Reading a nanobody interface on phage lambda protein D

The nanobody covers a surface of bacteriophage lambda head decoration protein D formed by a lysine-rich N-terminal stretch, a strand carrying arginines, and a neighboring hydrophobic patch. All structures and binding changes described here come from computation, and none from experiment.

Target: MFLKKKQTYQNDPSFISSYHSISRTRTATQDMGKEIGGKIILKAGSVYPANDETAEGIVVNDVDLTNGGYPVAVLVEGYVYEDRLPEEVTPEAKAVLKEIKFEAYNHGGE

Starting nanobody: QVQLVESGGGLVQAGGSLRLSCAASGAIHKITMMTWFRQAPGKEREFVAAVEVSDGDTTYLPSVKGRFTISRDNAKNTVYLQMSSLKPEDTAVYYCGGMNFIFGRGFKIEQYWGQGTQVTVSS

Predicted structure:
């Protein structure tokens, strides 16, 4: 007897430009998340796996890691509005994210 | 649309080995990641291992890293979990999982599960 259990989650990430992008599936682990309200959450827009020279891309969806690791979508190529991310991308991470172009949504800054 | 069938569970002594199998059928071309989760009585379901279909990249629960190996046979659409140096705390129902990430205007996640196979590790 096989049970198909389908879970649907739609996330409209405002930080991804309307241009072409490539995302890959990766596994997020608890050390990548932050404690928020008794949960361990990896927020969409976070640098995966870390915001440093090990960076591979930008997390596309929120994921709850409270009970261990979980699959997550990671943008590895495309255009990203940097000022819409939850945290600034470090220079070290930007240096290795060669296929991601960081743009400003609000030209003129704040 | 996707069926996952686990097999290979059983009773084994501590220090022993088991190999779990998960045969995938149906609309499997959509699956981008295959996973193993486990659930012990009275506990939440716990991630064990994952393998990415596209490049074979693997990730493990820290407590099983070095003892468990996930692998995939593309020709047979089967994923394996080779378990060695088994401990009583590995006792659980082991579930095979499949993930489909659909990208477009936003994205959609479809998740599929098998029925589970019992692994019991005795002292």
């Amino acid at each position: 007897m096989f049970l198909k259990k389908k879970q649907t989650y739609q996330n409209d990430p405002s930080f991804i430009s309307s241009y072409h992008s490539i995302s890959r599936t990766r596994t997020a682990t608890q050390d990548m998340g932050k404690e928020i309200g008794g949960k361990i959450i990896l927020k969409a827009g976070s640098v995966y796996p870390a915001n440093d020279e090990t960076a591979e891309g930008i997390v596309v969806n929120d994921v709850d890691l409270t009970n261990g690791g979980y699959p997550v979508a990671v943008l590895v190529e495309g255009y990203v509005y940097e000022d819409r991310l939850p945290e600034e991308v470090t220079p070290e991470a930007k240096a290795v994210l060669k296929e991601i172009k960081f743009e400003a949504y609000n030209h003129g800054g704040e | 649309q996707v069926q996952l069938v686990e097999s290979g569970g059983g009773l084994v002594q501590a220090g022993g080995s088991l190999r779990l199998s998960c045969a995938a059928s149906g609309a499997i071309h959509k699956i981008t990641m295959m996973t193993w989760f486990r659930q012990a009585p009275g506990k939440e379901r716990e991630f064990v291992a994952a393998v990415e279909v596209s490049d074979g990249d693997t990730t493990y629960l820290p407590s099983v890293k070095g003892r468990f190996t996930i692998s995939r046979d593309n020709a047979k659409n089967t994923v394996y979990l080779q378990m060695s140096s088994l401990k009583p705390e590995d006792t659980a129902v082991y579930y095979c999982g499949g993930m489909n990430f659909i990208f477009g205007r936003g994205f959609k996640i479809e998740q599929y599960w098998g029925q589970g196979t019992q692994v019991t590790v005795s002292s």

Numbering runs sequentially along each chain, without an antibody scheme. Every change is made in the nanobody, and each variant is compared with the baseline, the best design so far.

What does Phe107Glu+Tyr112Gln do in CDR3? Prediction: The pair is harmful, and no reliable pose emerges. Phe107 had rested on the target's Val60 and Asn61, while Tyr112 only grazed its Lys4 and Lys5. A charge may suit the valine's surface poorly, but neither change is tested separately.

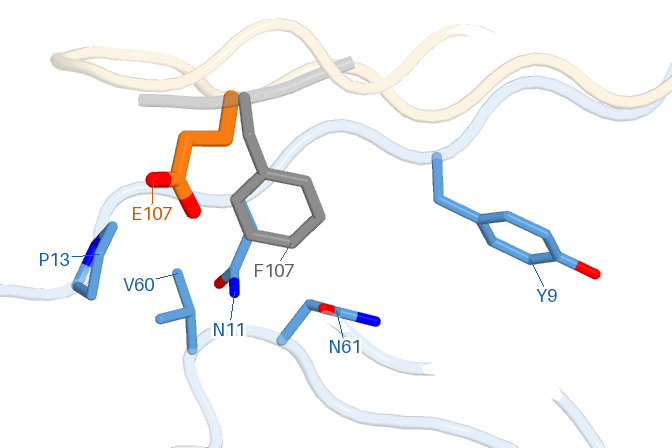
Phe107Glu near target Asn11, Val60 and Asn61, with the old side chain gray, the new one orange and target residues blue. Only one of the repeated predictions is pictured each time, with dashes for its possible hydrogen bonds; the text counts only contacts that most of the models share.

How does Ser54Tyr+Phe103Asn fare? Prediction: This variant is harmless. In CDR2, Ser54 scarcely reached the target's Arg24, and tyrosine finds no lasting partner. In CDR3, Phe103 lay against target Ser23 and Ala73. Asparagine instead meets Ile22 and Ser23 and hydrogen-bonds to the latter's backbone, perhaps compensating for the lost ring.

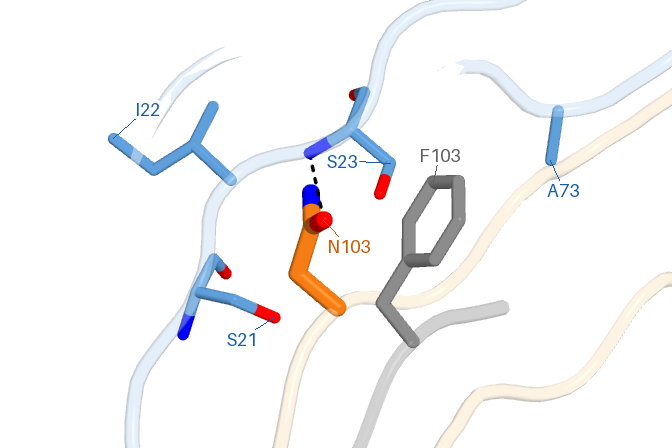
Phe103Asn with target Ile22, Ser23 and Ala73.

What about Phe103Asn+Phe107Leu? Prediction: Again the combination is harmless, and the baseline stays. Asn103 only brushes the target, but Leu107 keeps contact with target Val60, reaches Ala73 and forms a backbone hydrogen bond with Asn11. Another hydrophobic side chain can apparently stand in at 107.

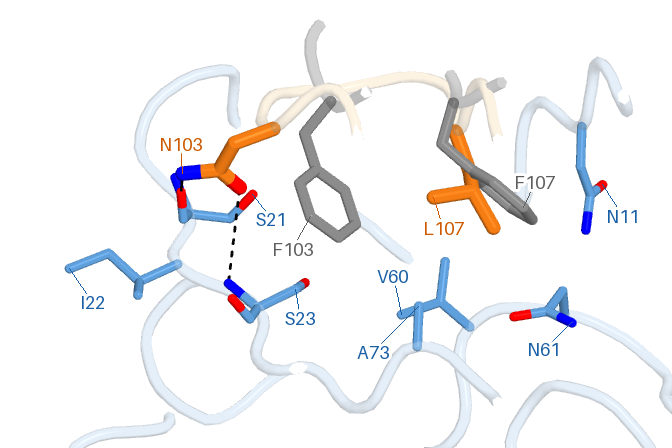
Phe107Leu+Phe103Asn with target Asn11, Ser23, Val60 and Ala73.

What follows from Glu52Tyr+Lys108Leu? Prediction: The variant is very harmful and has no dependable pose. Glu52 in CDR2 formed a salt bridge with the target's Arg26, whereas Lys108 in CDR3 hardly met its Thr8 and Tyr9. Losing the charge pair is the likelier cause, though unproven.

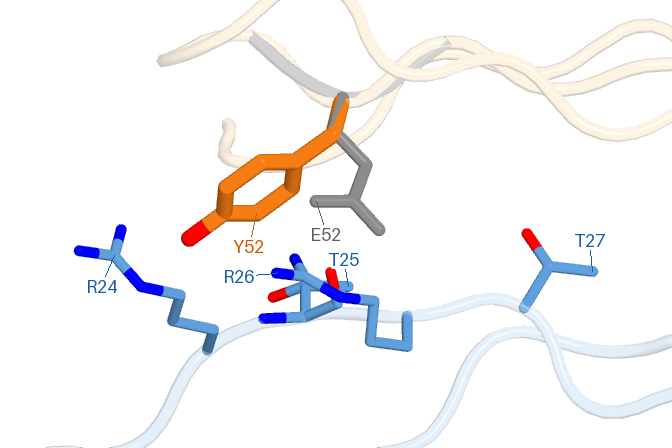
Glu52Tyr, laid onto the earlier design's pose, with target Arg24, Thr25, Arg26 and Thr27.

What is the effect of Ser54Asp+Ile109Val? Prediction: Together they are helpful, and they become the baseline. Unlike serine, Asp54 forms salt bridges with the target's Arg24 and Arg26. In CDR3, Ile109 made only glancing contacts, while Val109 pairs backbone to backbone with target Thr8. Either change could supply the gain.

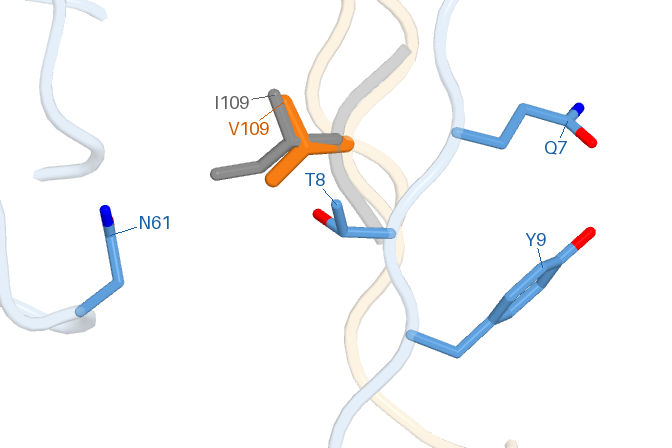
Ile109Val with target Gln7, Thr8, Tyr9 and Asn61.

How does Tyr112Leu do alone? Prediction: It is harmful. In this baseline Tyr112 lies against the target's Lys5, whereas leucine meets Lys6. The nanobody's backbone bonds to target Lys6 and Thr8 give way to one with Gln7, and its framework Arg45 comes near the like-charged Lys5. The ring may help align this part of CDR3.

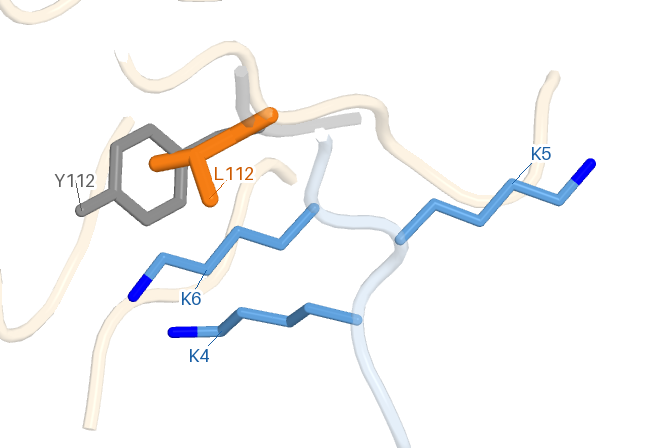
Tyr112Leu with target Lys4, Lys5 and Lys6.

What happens with Asp54Gln+Phe103His? Prediction: These changes are harmful. Neutral Gln54 gives up the salt bridges to the target's arginines and finds no stable replacement. His103 merely skims target Ser21 and Ser23, where phenylalanine covered Ser23, Val60 and Ala73. Lost charge pairing and lost hydrophobic contact may both contribute.

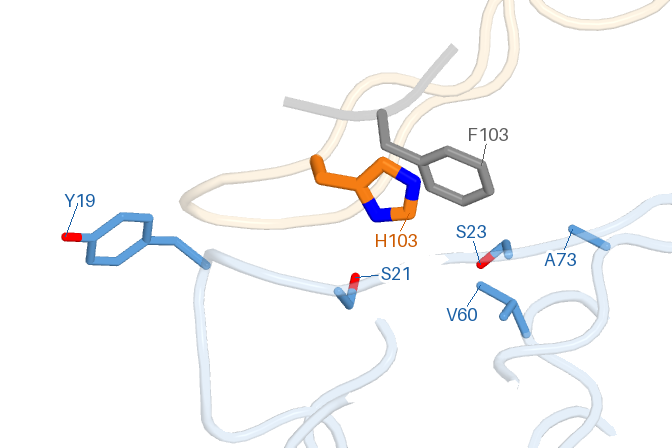
Phe103His with target Ser21, Ser23, Val60 and Ala73.

And Asp54Tyr+Glu110Trp? Prediction: The result is severely harmful, with no trustworthy pose. Asp54's salt bridges are removed, as is the hydrogen bond from CDR3's Glu110 to the target's Gln7. Tyrosine at 54 was tolerated earlier, when it replaced serine, so the lost acids or tryptophan's bulk are more plausible causes than that ring itself.

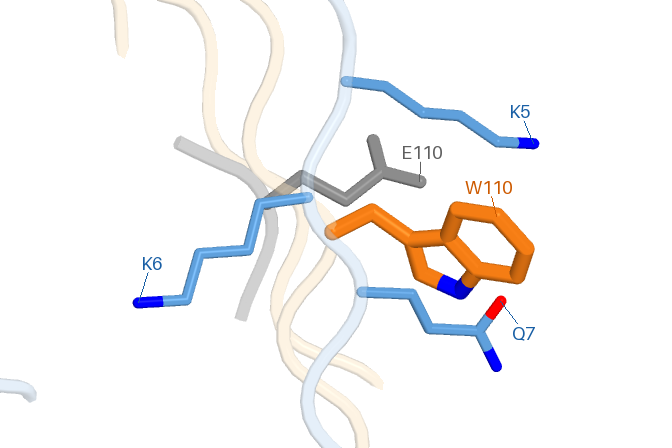
Glu110Trp with target Lys5, Lys6 and Gln7.

What does Val109Met bring? Prediction: The change is helpful and is carried forward. Valine offered a backbone bond to the target's Thr8. Methionine bonds to the backbone of Tyr9 and also packs against that residue, while the nanobody's Gln111 and Trp113 pair with target Gln7 and Lys5. A longer, flexible side chain may seat this stretch better.

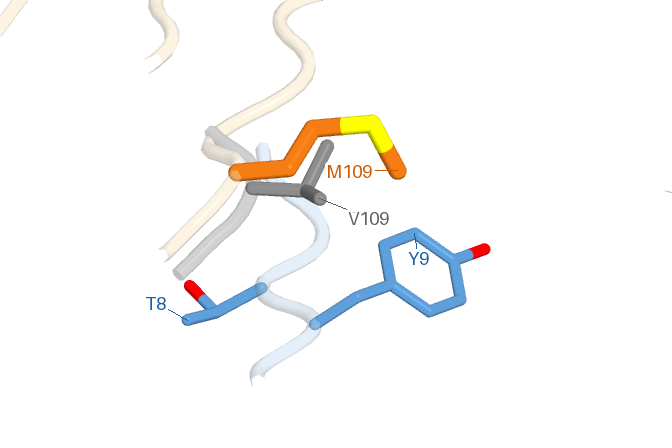
Val109Met with target Thr8 and Tyr9.

Does Arg105Lys in CDR3 matter? Prediction: The swap is harmless but is not kept. Arginine's salt bridge with the target's Asp12 is replaced by lysine lying against its Tyr19, suggesting that this bridge is dispensable.

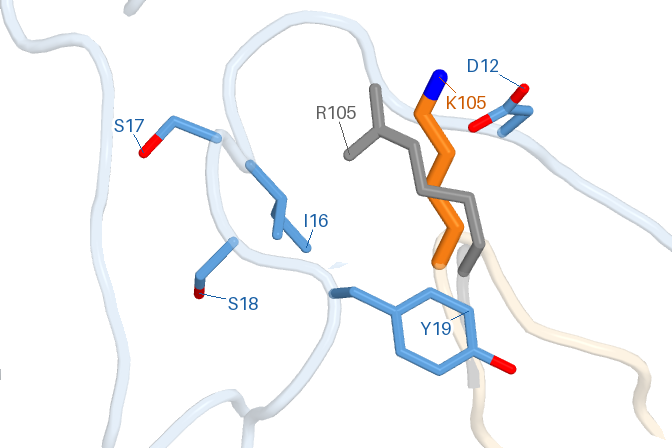
Arg105Lys with target Asp12, Ile16 and Tyr19.

What comes of Glu52Ser+Arg105Gly? Prediction: This pair is harmful. Short, neutral Ser52 loses glutamate's salt bridge with target Arg26 and its hydrogen bond to the Thr27 backbone. Gly105 loses the bridge to target Asp12. Since lysine did without that bridge, suspicion falls on position 52, although glycine could also loosen the loop.

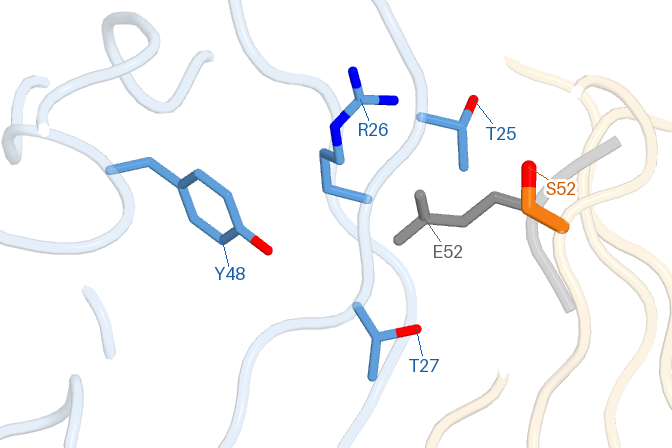
Glu52Ser with target Thr25, Arg26 and Thr27.

How does Phe103Ile+Phe107Pro compare? Prediction: It is harmful. Ile103 leaves the target's Ser23 and Ala73 without settling elsewhere. Pro107 touches target Asn11, Pro13 and Val60, but loses phenylalanine's contact with Asn61 and its backbone bond to Asn11. Proline lacks an amide hydrogen and restricts the backbone, which may explain part of the loss.

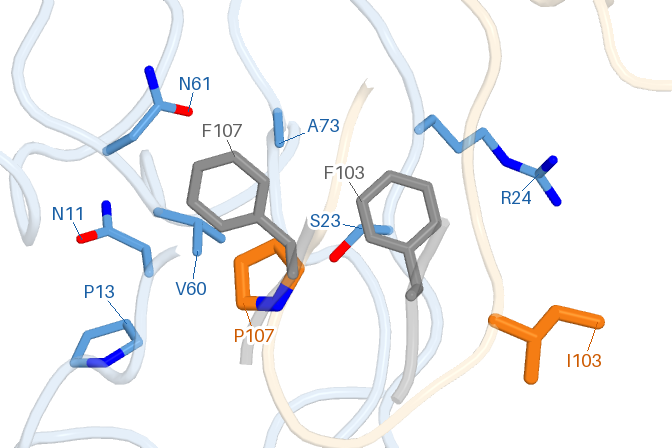
Phe107Pro+Phe103Ile with target Asn11, Pro13, Ser23, Val60 and Ala73.

What of Met99Phe+Phe103Leu, both in CDR3? Prediction: The combination is helpful and forms the new baseline. Met99 touched the target's Pro71, and phenylalanine covers Tyr70 as well. Leu103 moves from target Ser23 and Ala73 to the hydrophobic Ile16 and Val60, and the backbone of nanobody residues 104 to 106 now hydrogen-bonds to target Asp12. These gains seem to outweigh losses that include Asp54's bridge to target Arg24, though the credit cannot be divided.

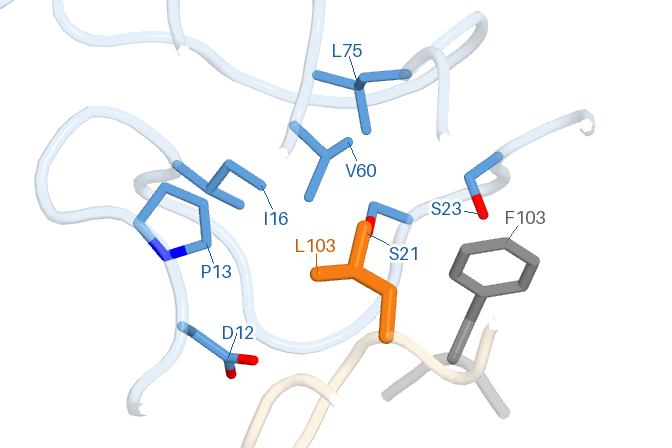
Phe103Leu with target Asp12, Ile16, Ser23 and Val60.

Where does Phe99Trp lead? Prediction: The larger ring is harmless, so phenylalanine stays. Tryptophan covers the same target Tyr70 and Pro71. The backbone bonds from nanobody residues 104 to 106 to target Asp12 disappear, perhaps offset by new hydrogen bonds to its Asn11 and Asn67.

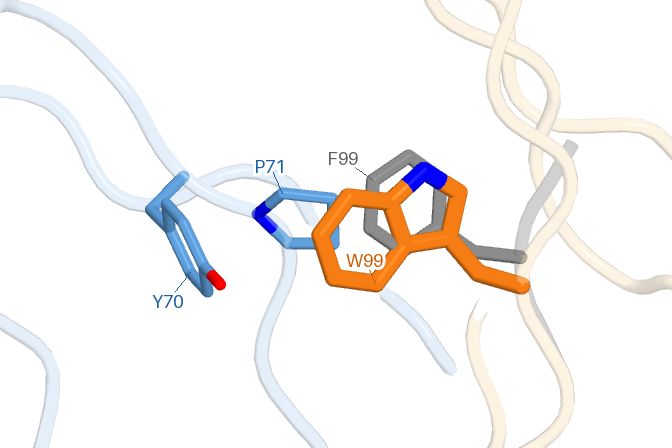
Phe99Trp with target Tyr70 and Pro71.

What does Phe107Arg do? Prediction: This single change is very harmful. Phenylalanine packed against the target's Gln10, Val60, Asn61 and Ala73. Arginine retains only the Val60 contact and a backbone bond to Gln10, and the nanobody's Leu103 loses its hold on target Ile16 and Val60. Charge seems to disrupt this hydrophobic cluster, consistent with the earlier glutamate and leucine variants.

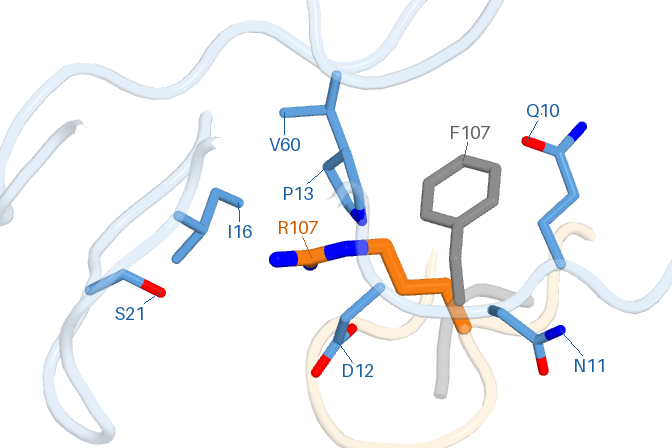
Phe107Arg with target Gln10, Asp12, Ile16 and Val60.

How does Thr59His in CDR2 fare? Prediction: Histidine is harmless and is not adopted. Like threonine, it rests on the target's Thr27. The nanobody's Glu52 gains hydrogen bonds to that residue and its Asp54 regains target Arg24, while Phe107 loses a backbone bond to target Asp12. The contacts alone do not explain why the result is even.

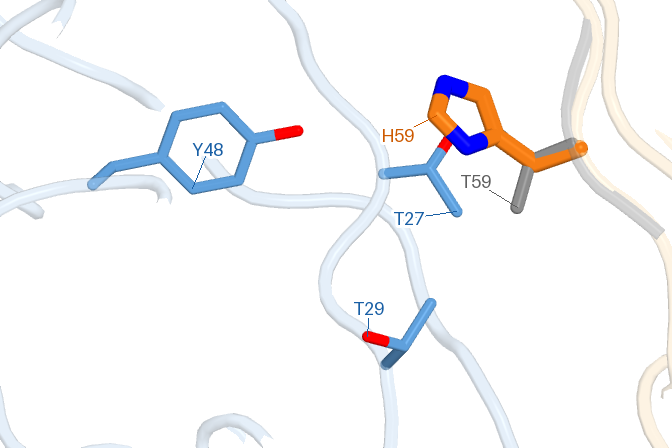
Thr59His with target Thr27, Thr29 and Tyr48.

The best design overall carries Ser54Asp+Met99Phe+Phe103Leu+Ile109Met. It is predicted to bind far better than the starting nanobody, and its interface is modelled with confidence.

Final nanobody: QVQLVESGGGLVQAGGSLRLSCAASGAIHKITMMTWFRQAPGKEREFVAAVEVDDGDTTYLPSVKGRFTISRDNAKNTVYLQMSSLKPEDTAVYYCGGFNFILGRGFKMEQYWGQGTQVTVSS

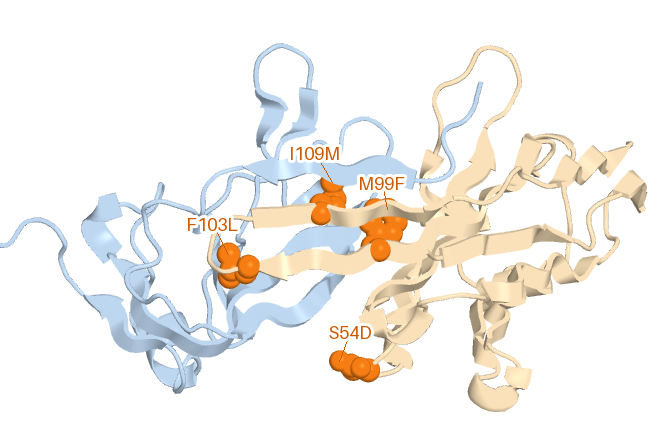
The final complex, with the target pale blue, the nanobody pale orange and side chains that differ from the start as orange spheres.

The predictions favor an acidic CDR2 facing the target's Arg24 and Arg26, with Glu52, Asp55 and probably Asp54, although Asp54's bridges vary between models. They favor hydrophobic CDR3 side chains: an aromatic ring at 99 over target Tyr70 and Pro71, the untested Phe101 beside Pro71 to Ala73, and Leu103 and Phe107 around Val60. The end of CDR3 is best kept paired backbone to backbone with the target's N-terminal strand, supported by Met109 and Tyr112. Nanobody positions 59 and 105 tolerate some substitution. The clearest things to avoid are a charge at 107 and loss of the ring at 112. On the weaker evidence of paired changes, the predictions also discourage proline at 107 and removing the acids at 52, 54 or 110.